The target is the Holliday junction resolvase RuvX from Micrococcaceae.

Target sequence: MTSRRGVRLGLDVGSVRVGLAQSDPDALLATPLRTLQRDARKGSDLNIVVKEALSQQVHIIYVGLPQTLRGSESASAEAARLLAQELAGRLAAAGSTAEVRLVDERFSTTTAHRQLHQAGVPGRAHRKVVDQMAAAGILQHALEIEKSTGSPAGQAVQAKIGTDDGGTGESRAGGHSVAE

Starting binder: NEEEEEEEEEELLQPLFQKLFKFIGKAARQVLRERGLSSEKNLRKLYAKVIKWLQKNPDVVLEFLEDIEEHPGEEDEREQQRAVKAMVERIFNQ

Predicted complex (target, then binder):
């Protein structure tokens, strides 16, 4: 079995936020990295992901696909697919060779959200913890599949062209981040 | 300024997460080594089990992050590492 070396990223796509995790270069252990604000119009969050992918020469980006227990697709699943397609297009335009792959997250999201928030205390820090742990869980699950099968997890995503919607020009410098 | 507070919070939390997960990785390796079970496969399995457990217990994650933030000294780090290892050991034994 020969797994290609290199950092992988994992994304947990929500309507408001995107959780981001990264692996070590040997693709063994996932670590939470950060939370991004979802920017469905301009894709400023995707620009940050592309920058991270280029800087780390990322091999694969895994995007969680939230499916129901019966496997039907929800609005959340459609949003994740659209984000993944847009991300793949931006990566290609930026000259990255990173693959984008959708990974079933039924096992990674079931418990945290279904705990029903028993304390009834959903503070901002708690929500960030939930988001980042979900991203790490998605990525760790994908890494385990890679190692056990010798092949990338999930399904490859082809780029879709919808690039002109976010033509503001300032989105990457957009007053929030100089993550540089 | 809720947006500025949100960004400042993220900047504070990110390094705390990195430190906690460094402790977790080190703890998992130590637990396996002590039992003669060091292997890449066993490390991945234990680490995945820990991640899955923490997803079910976000309050525990938050407690560790707060402790790391409040107690940044070297002796505190050793205590934090020991606490993380104890957690990993309990998870391993489940």
């Amino acid at each position: 079995m020969t797994s290609r070396r290199g950092v992988r990223l994992g994304l947990d796509v929500g309507s408001v936020r995107v959780g981001l995790a990264q692996s070590d270069p040997d693709a063994l252990l996932a670590t939470p990295l950060r939370t991004l604000q979802r920017d469905a119009r301009k894709g400023s969050d995707l620009n940050i992901v592309v920058k991270e992918a280029l800087s780390q020469q990322v091999h694969i980006i895994y995007v969680g696909l939230p499916q129901t227990l019966r496997g039907s697709e929800s609005a959340s699943a459609e949003a994740a697919r659209l984000l993944a397609q847009e991300l793949a297009g931006r990566l290609a335009a930026a000259g990255s060779t990173a693959e984008v792959r959708l990974v079933d997250e039924r096992f990674s999201t079931t418990t945290a959200h279904r705990q029903l928030h028993q304390a009834g205390v959903p503070g901002r820090a708690h929500r960030k913890v939930v988001d980042q742990m979900a991203a790490a869980g998605i990525l760790q699950h994908a890494l385990e599949i890679e190692k056990s099968t010798g092949s990338p997890a999930g399904q490859a995503v082809q780029a879709k062209i919808g690039t002109d919607d976010g033509g503001t020009g300032e989105s990457r410098a957009g007053g929030h981040s100089v993550a540089e | 300024n809720e947006e500025e507070e949100e960004e400042e919070e993220e900047e504070l939390l990110q390094p705390l997460f990195q430190k906690l997960f460094k402790f977790i990785g080190k703890a998992a390796r130590q637990v396996l080594r002590e039992r003669g079970l060091s292997s890449e496969k066993n490390l991945r399995k234990l680490y995945a089990k820990v991640i899955k457990w923490l997803q079910k217990n976000p309050d525990v994650v938050l407690e560790f992050l707060e402790d790391i933030e409040e107690h940044p000294g070297e002796e505190d780090e050793r205590e934090q590492q020991r606490a993380v290892k104890a957690m990993v050991e309990r998870i391993f034994n489940q």

All structures and binding outcomes here are computational predictions, and none has been measured.

Q: If you swap the binder's Glu6 to Gly and Glu40 to Asp, what would you anticipate for binding?

A: A predicted decline. Glu6, in the first helix, forms a salt bridge with target Arg124, which glycine cannot do. Asp40, in the second helix, still touches target Leu28. The lost charge pair is a plausible cause, though the swaps come together. The starting design remains the current lead.

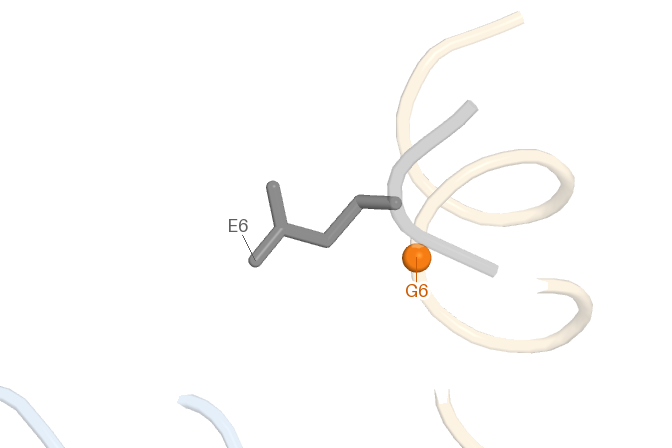
Glu6 to Gly, with the old binder overlaid on the new pose, old in gray and new in orange; target residues, blue in these close-ups, are too distant to appear. The close-ups each come from a single predicted structure, whose polar contacts are dashed; only those that persist from model to model count as bonds in the text.

Q: Do Ala48 to Met and Lys52 to Gln make the binder bind better?

A: Yes, predicted binding goes up. In the second helix, Ala48 only grazes target Gln140, whereas methionine reaches across both Gln140 and His141. Gln52 brushes target Thr109, where lysine had no steady contact. The longer side chain at 48 probably fills unused space. Both swaps enter the current lead.

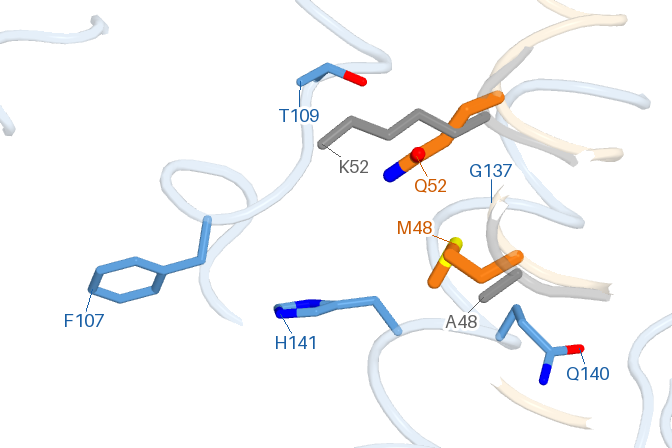
Ala48 to Met and Lys52 to Gln, near target Thr109, Gln140 and His141.

Q: Is the variant with Glu10 to Asp and His71 to Tyr going to bind worse?

A: Yes, it is modelled as worse. The shorter Asp10 keeps the salt bridge to target Lys128 but loses contact with Arg34 and a hydrogen bond to the Thr35 backbone. Binder position 71, in a loop, has no steady target contact either way. Shorter reach may matter, but neither swap is isolated. Both are dropped.

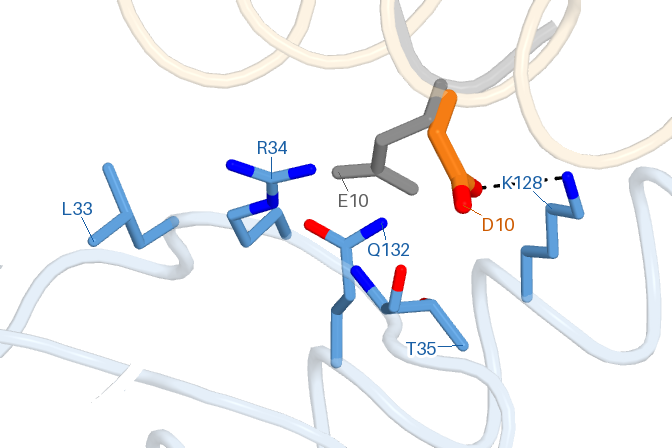
Glu10 to Asp, beside target Arg34, Thr35 and Lys128.

Q: Do Glu2 to Gln and Glu9 to Asp reduce binding?

A: Yes, the prediction is weaker binding. Gln2 loses a faint contact with target Arg124. Asp9 keeps its salt bridge to that arginine but now rests against target Lys128 instead. Less acidic charge and looser packing around Arg124 could both contribute. The current lead stands.

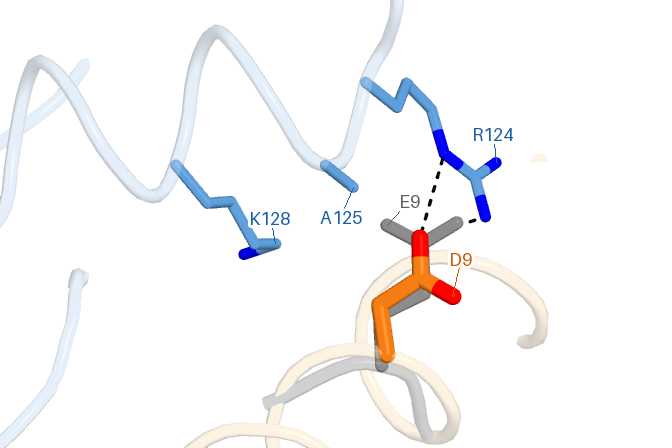
Glu9 to Asp, near target Arg124 and Lys128.

Q: What would you expect from Glu6 to Asp with Glu10 to Asp?

A: Essentially no predicted change. Asp6 preserves the salt bridges that Glu6 makes in the current lead, to target Arg124 and Lys128. Asp10 again loses the Thr35 hydrogen bond, but this time pairs with target Arg34 as well as Lys128. Shorter acids seem tolerable in this combination. Neither swap is kept.

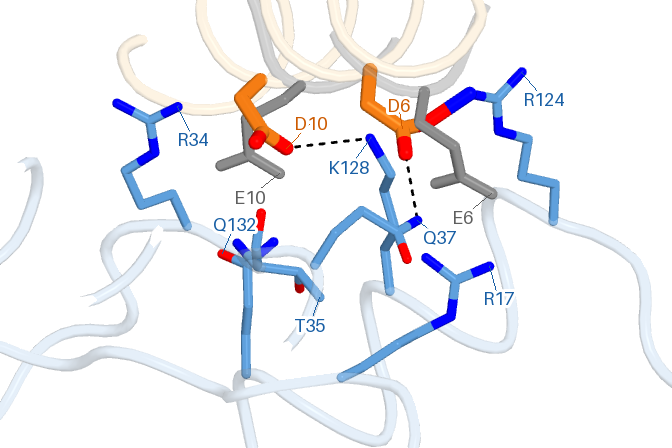
Glu6 to Asp and Glu10 to Asp, among target Arg34, Thr35, Arg124 and Lys128.

Q: Do Glu6 to His and Ile51 to Glu improve binding?

A: No, predicted binding falls sharply. His6 keeps a backbone hydrogen bond to target Lys128 but forms no salt bridges. In the second helix, Ile51 lies against target Met133 and Gln140, while glutamate retains only Gln140. Binder Tyr47 also loses its hold on target Ala30. A charge probably suits this greasy patch poorly, compounding the loss at 6. The variant is set aside.

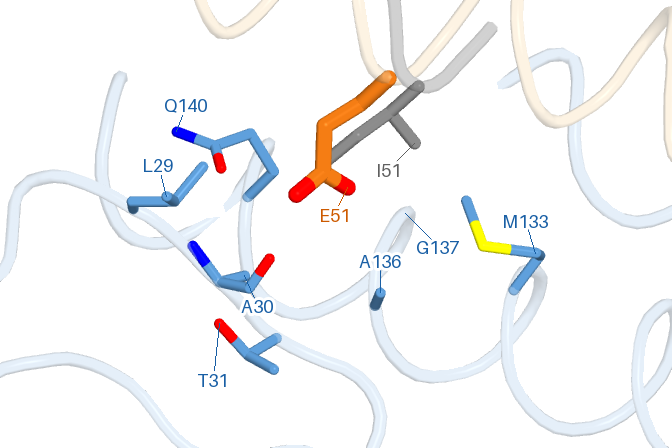
Ile51 to Glu, near target Met133, Ala136 and Gln140.

Q: Will the variant with Glu6 to Tyr and Glu40 to Arg bind worse?

A: Yes, by the prediction. Tyr6 touches target Gln37, Arg124 and Lys128 and hydrogen-bonds to the Thr35 backbone, but the salt bridges are gone. Arg40 stays against target Leu28 and adds a salt bridge to Asp26. These gains apparently cannot replace an acid at 6, so the current lead is unchanged.

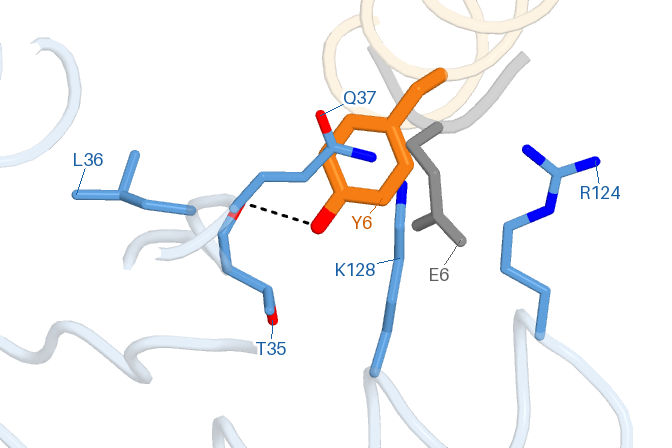
Glu6 to Tyr, beside target Thr35, Gln37, Arg124 and Lys128.

Q: Do Phe21 to Ile and Glu40 to Asp weaken binding?

A: Yes, the computed drop is large. From the first helix, the Phe21 ring spans target Thr31, Pro32 and Met133, and the smaller isoleucine misses Met133. Asp40 keeps its contact with target Leu28. That points toward the lost ring, although Asp40 has now appeared in two weaker variants. Neither swap stays.

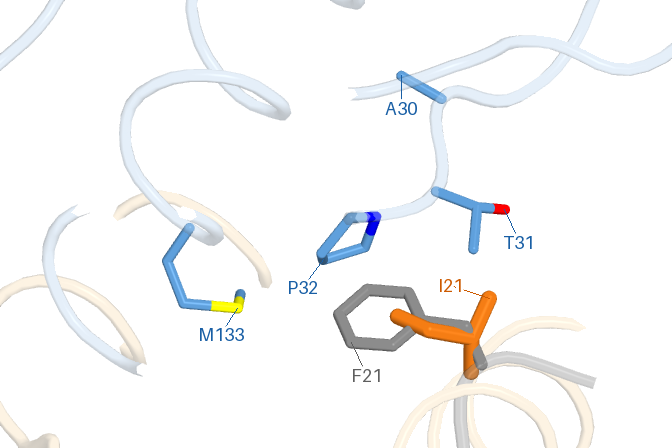
Phe21 to Ile, against target Thr31, Pro32 and Met133.

Q: Suppose you try Glu10 to Tyr with Ile51 to Gly. What happens?

A: A steep predicted decline. Tyr10 spreads over target Arg17, Thr35, Lys128, Asp131 and Gln132, hydrogen-bonding to Asp131 but giving up the Lys128 salt bridge. Gly51 loses target Met133 and Gln140, and binder Tyr47 again leaves target Ala30. Glycine likely opens a gap and loosens the helix. The current lead is retained.

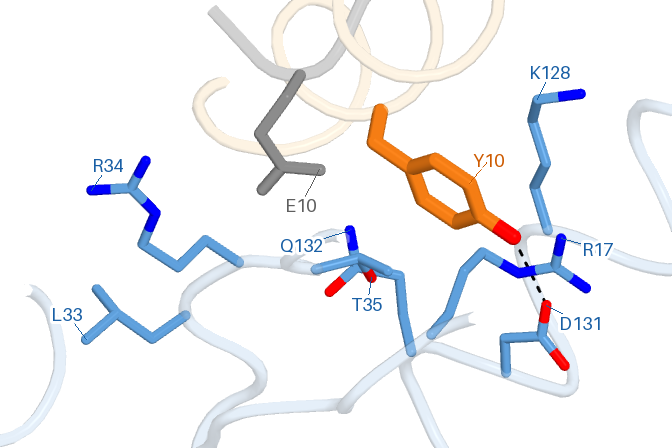
Glu10 to Tyr, among target Arg17, Thr35, Lys128, Asp131 and Gln132.

Q: Does the binder do better with Glu6 to Leu and Tyr47 to Phe?

A: No, it is expected to bind worse. Leu6 touches target Arg124 without any charge pairing. In the second helix, Phe47 still meets target Leu29 and Gln140, but lacks the hydroxyl and loses the hydrogen bond to the Ala30 backbone. Either polar loss could be responsible. Both swaps are discarded.

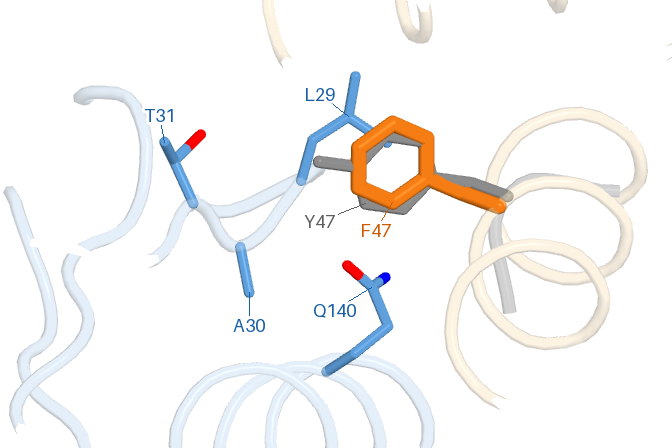
Tyr47 to Phe, near target Leu29, Ala30 and Gln140.

Q: Is the variant with Tyr47 to His and Leu54 to Phe going to bind worse?

A: No, better, according to the model. His47 keeps the hydrogen bond to the target's Ala30 backbone, along with the Leu29 and Gln140 contacts. Further along the helix, Phe54 sits on target Met133 as leucine did, and aromatic rings often pair well with methionine sulfur. Binder Ile51 also gains target Ala136. The credit cannot be divided, and both swaps join the current lead.

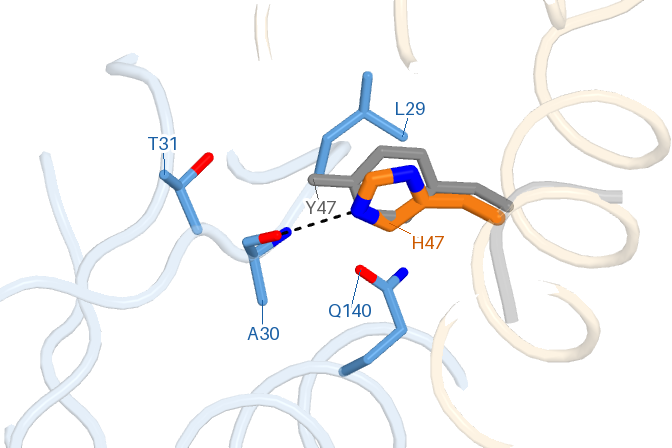
Tyr47 to His, beside target Leu29, Ala30 and Gln140.

Q: Do Glu2 to Asp and Phe17 to Tyr reduce binding?

A: Yes, predicted binding drops. Asp2 no longer skims target Arg124. In the first helix, Phe17 contacts target Pro32, Val129 and Gln132. Tyrosine trades Val129 for Met133 and hydrogen-bonds to Gln132. Its hydroxyl may be costly to bury in this largely nonpolar spot. The current lead holds.

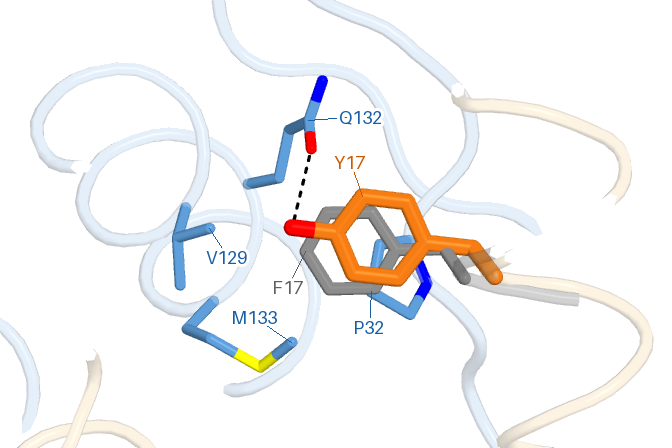
Phe17 to Tyr, among target Pro32, Val129, Gln132 and Met133.

Q: What would you anticipate from Phe17 to Met with Glu75 to Lys?

A: A predicted improvement. Met17 lies against target Pro32 and Met133, giving up Val129 and Gln132. Position 75, in the binder's fourth helix, has no steady target contact before or after. A flexible nonpolar chain may fit better at 17, but the contacts alone do not explain the gain. This variant becomes the current lead.

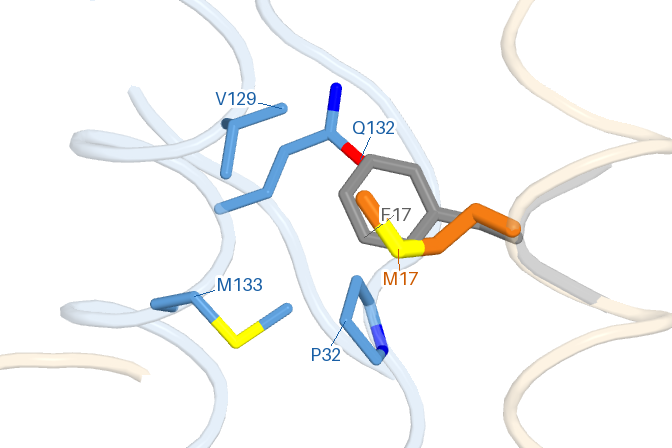
Phe17 to Met, near target Pro32 and Met133.

Q: Do Asp59 to Thr and Val61 to Leu strengthen binding?

A: No, computed binding stays about the same. In the third helix, Thr59 grazes target His126 just as aspartate does, and Leu61 covers target Val129 and Met133 just as valine does. Similar contacts fit the similar outcome, and neither swap is carried forward.

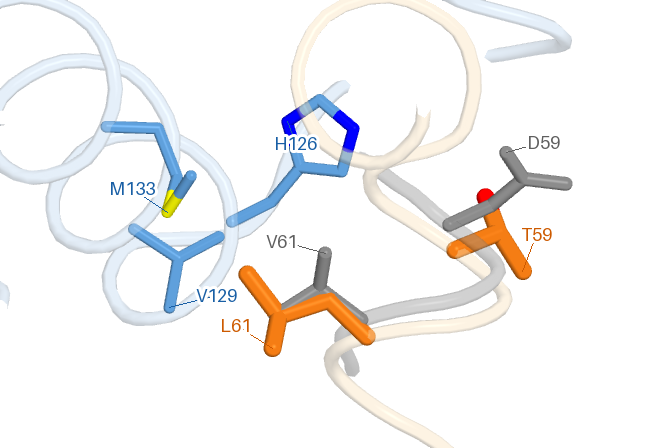
Asp59 to Thr and Val61 to Leu, near target His126, Val129 and Met133.

Q: Will the variant with Glu6 to Gly and Phe21 to Met bind worse?

A: Yes, worse in the prediction. Gly6 keeps the backbone hydrogen bond to target Lys128 but loses the salt bridges to it and Arg124. Met21, like isoleucine earlier, touches target Thr31 and Pro32 while missing Met133. Both losses may contribute, and the current lead stays.

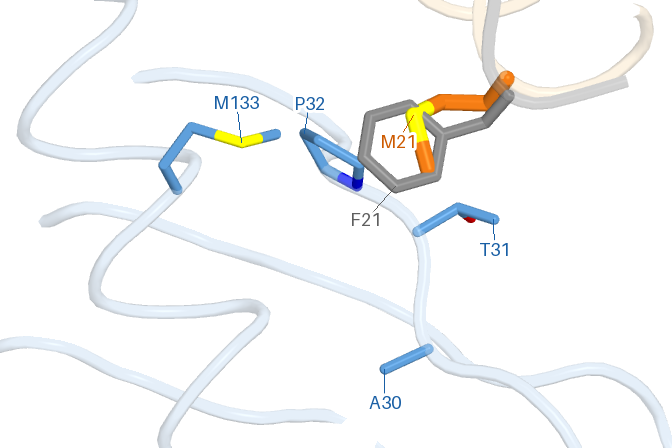
Phe21 to Met, beside target Thr31, Pro32 and Met133.

The best design overall carries Phe17 to Met, Tyr47 to His, Ala48 to Met, Lys52 to Gln, Leu54 to Phe and Glu75 to Lys. It is predicted to bind far better than the start, with a confidently modelled interface.

Final binder: NEEEEEEEEEELLQPLMQKLFKFIGKAARQVLRERGLSSEKNLRKLHMKVIQWFQKNPDVVLEFLEDIEEHPGEKDEREQQRAVKAMVERIFNQ

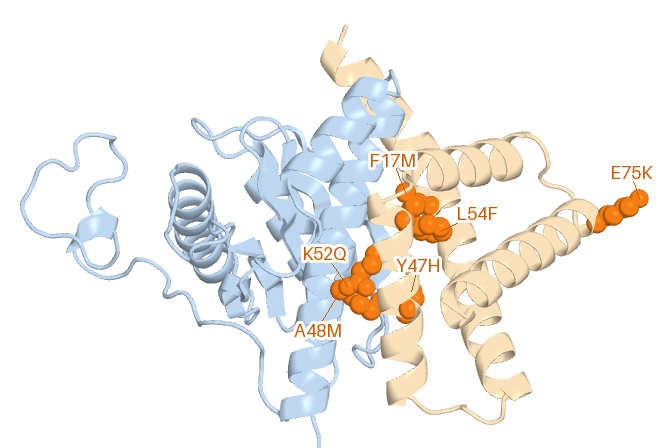
The final complex, with the target pale blue, the binder pale orange and the changed side chains as orange spheres.

So what does this target want? With the caution that every swap came paired with another, the predictions favor acids at binder positions 6, 9 and 10, facing target Arg124 and Lys128. Around target Pro32 and Met133 they favor nonpolar side chains from binder Met17, Phe21, Phe54 and Val61, with Ile51 alongside on target Ala136 and Gln140. Position 47 appears to need a ring that can hydrogen-bond to the target's Ala30 backbone, and 48 a long nonpolar chain reaching target Gln140 and His141. They argue against losing the acid at 6, replacing the ring at 21, adding a hydroxyl at 17, or putting glutamate or glycine at 51.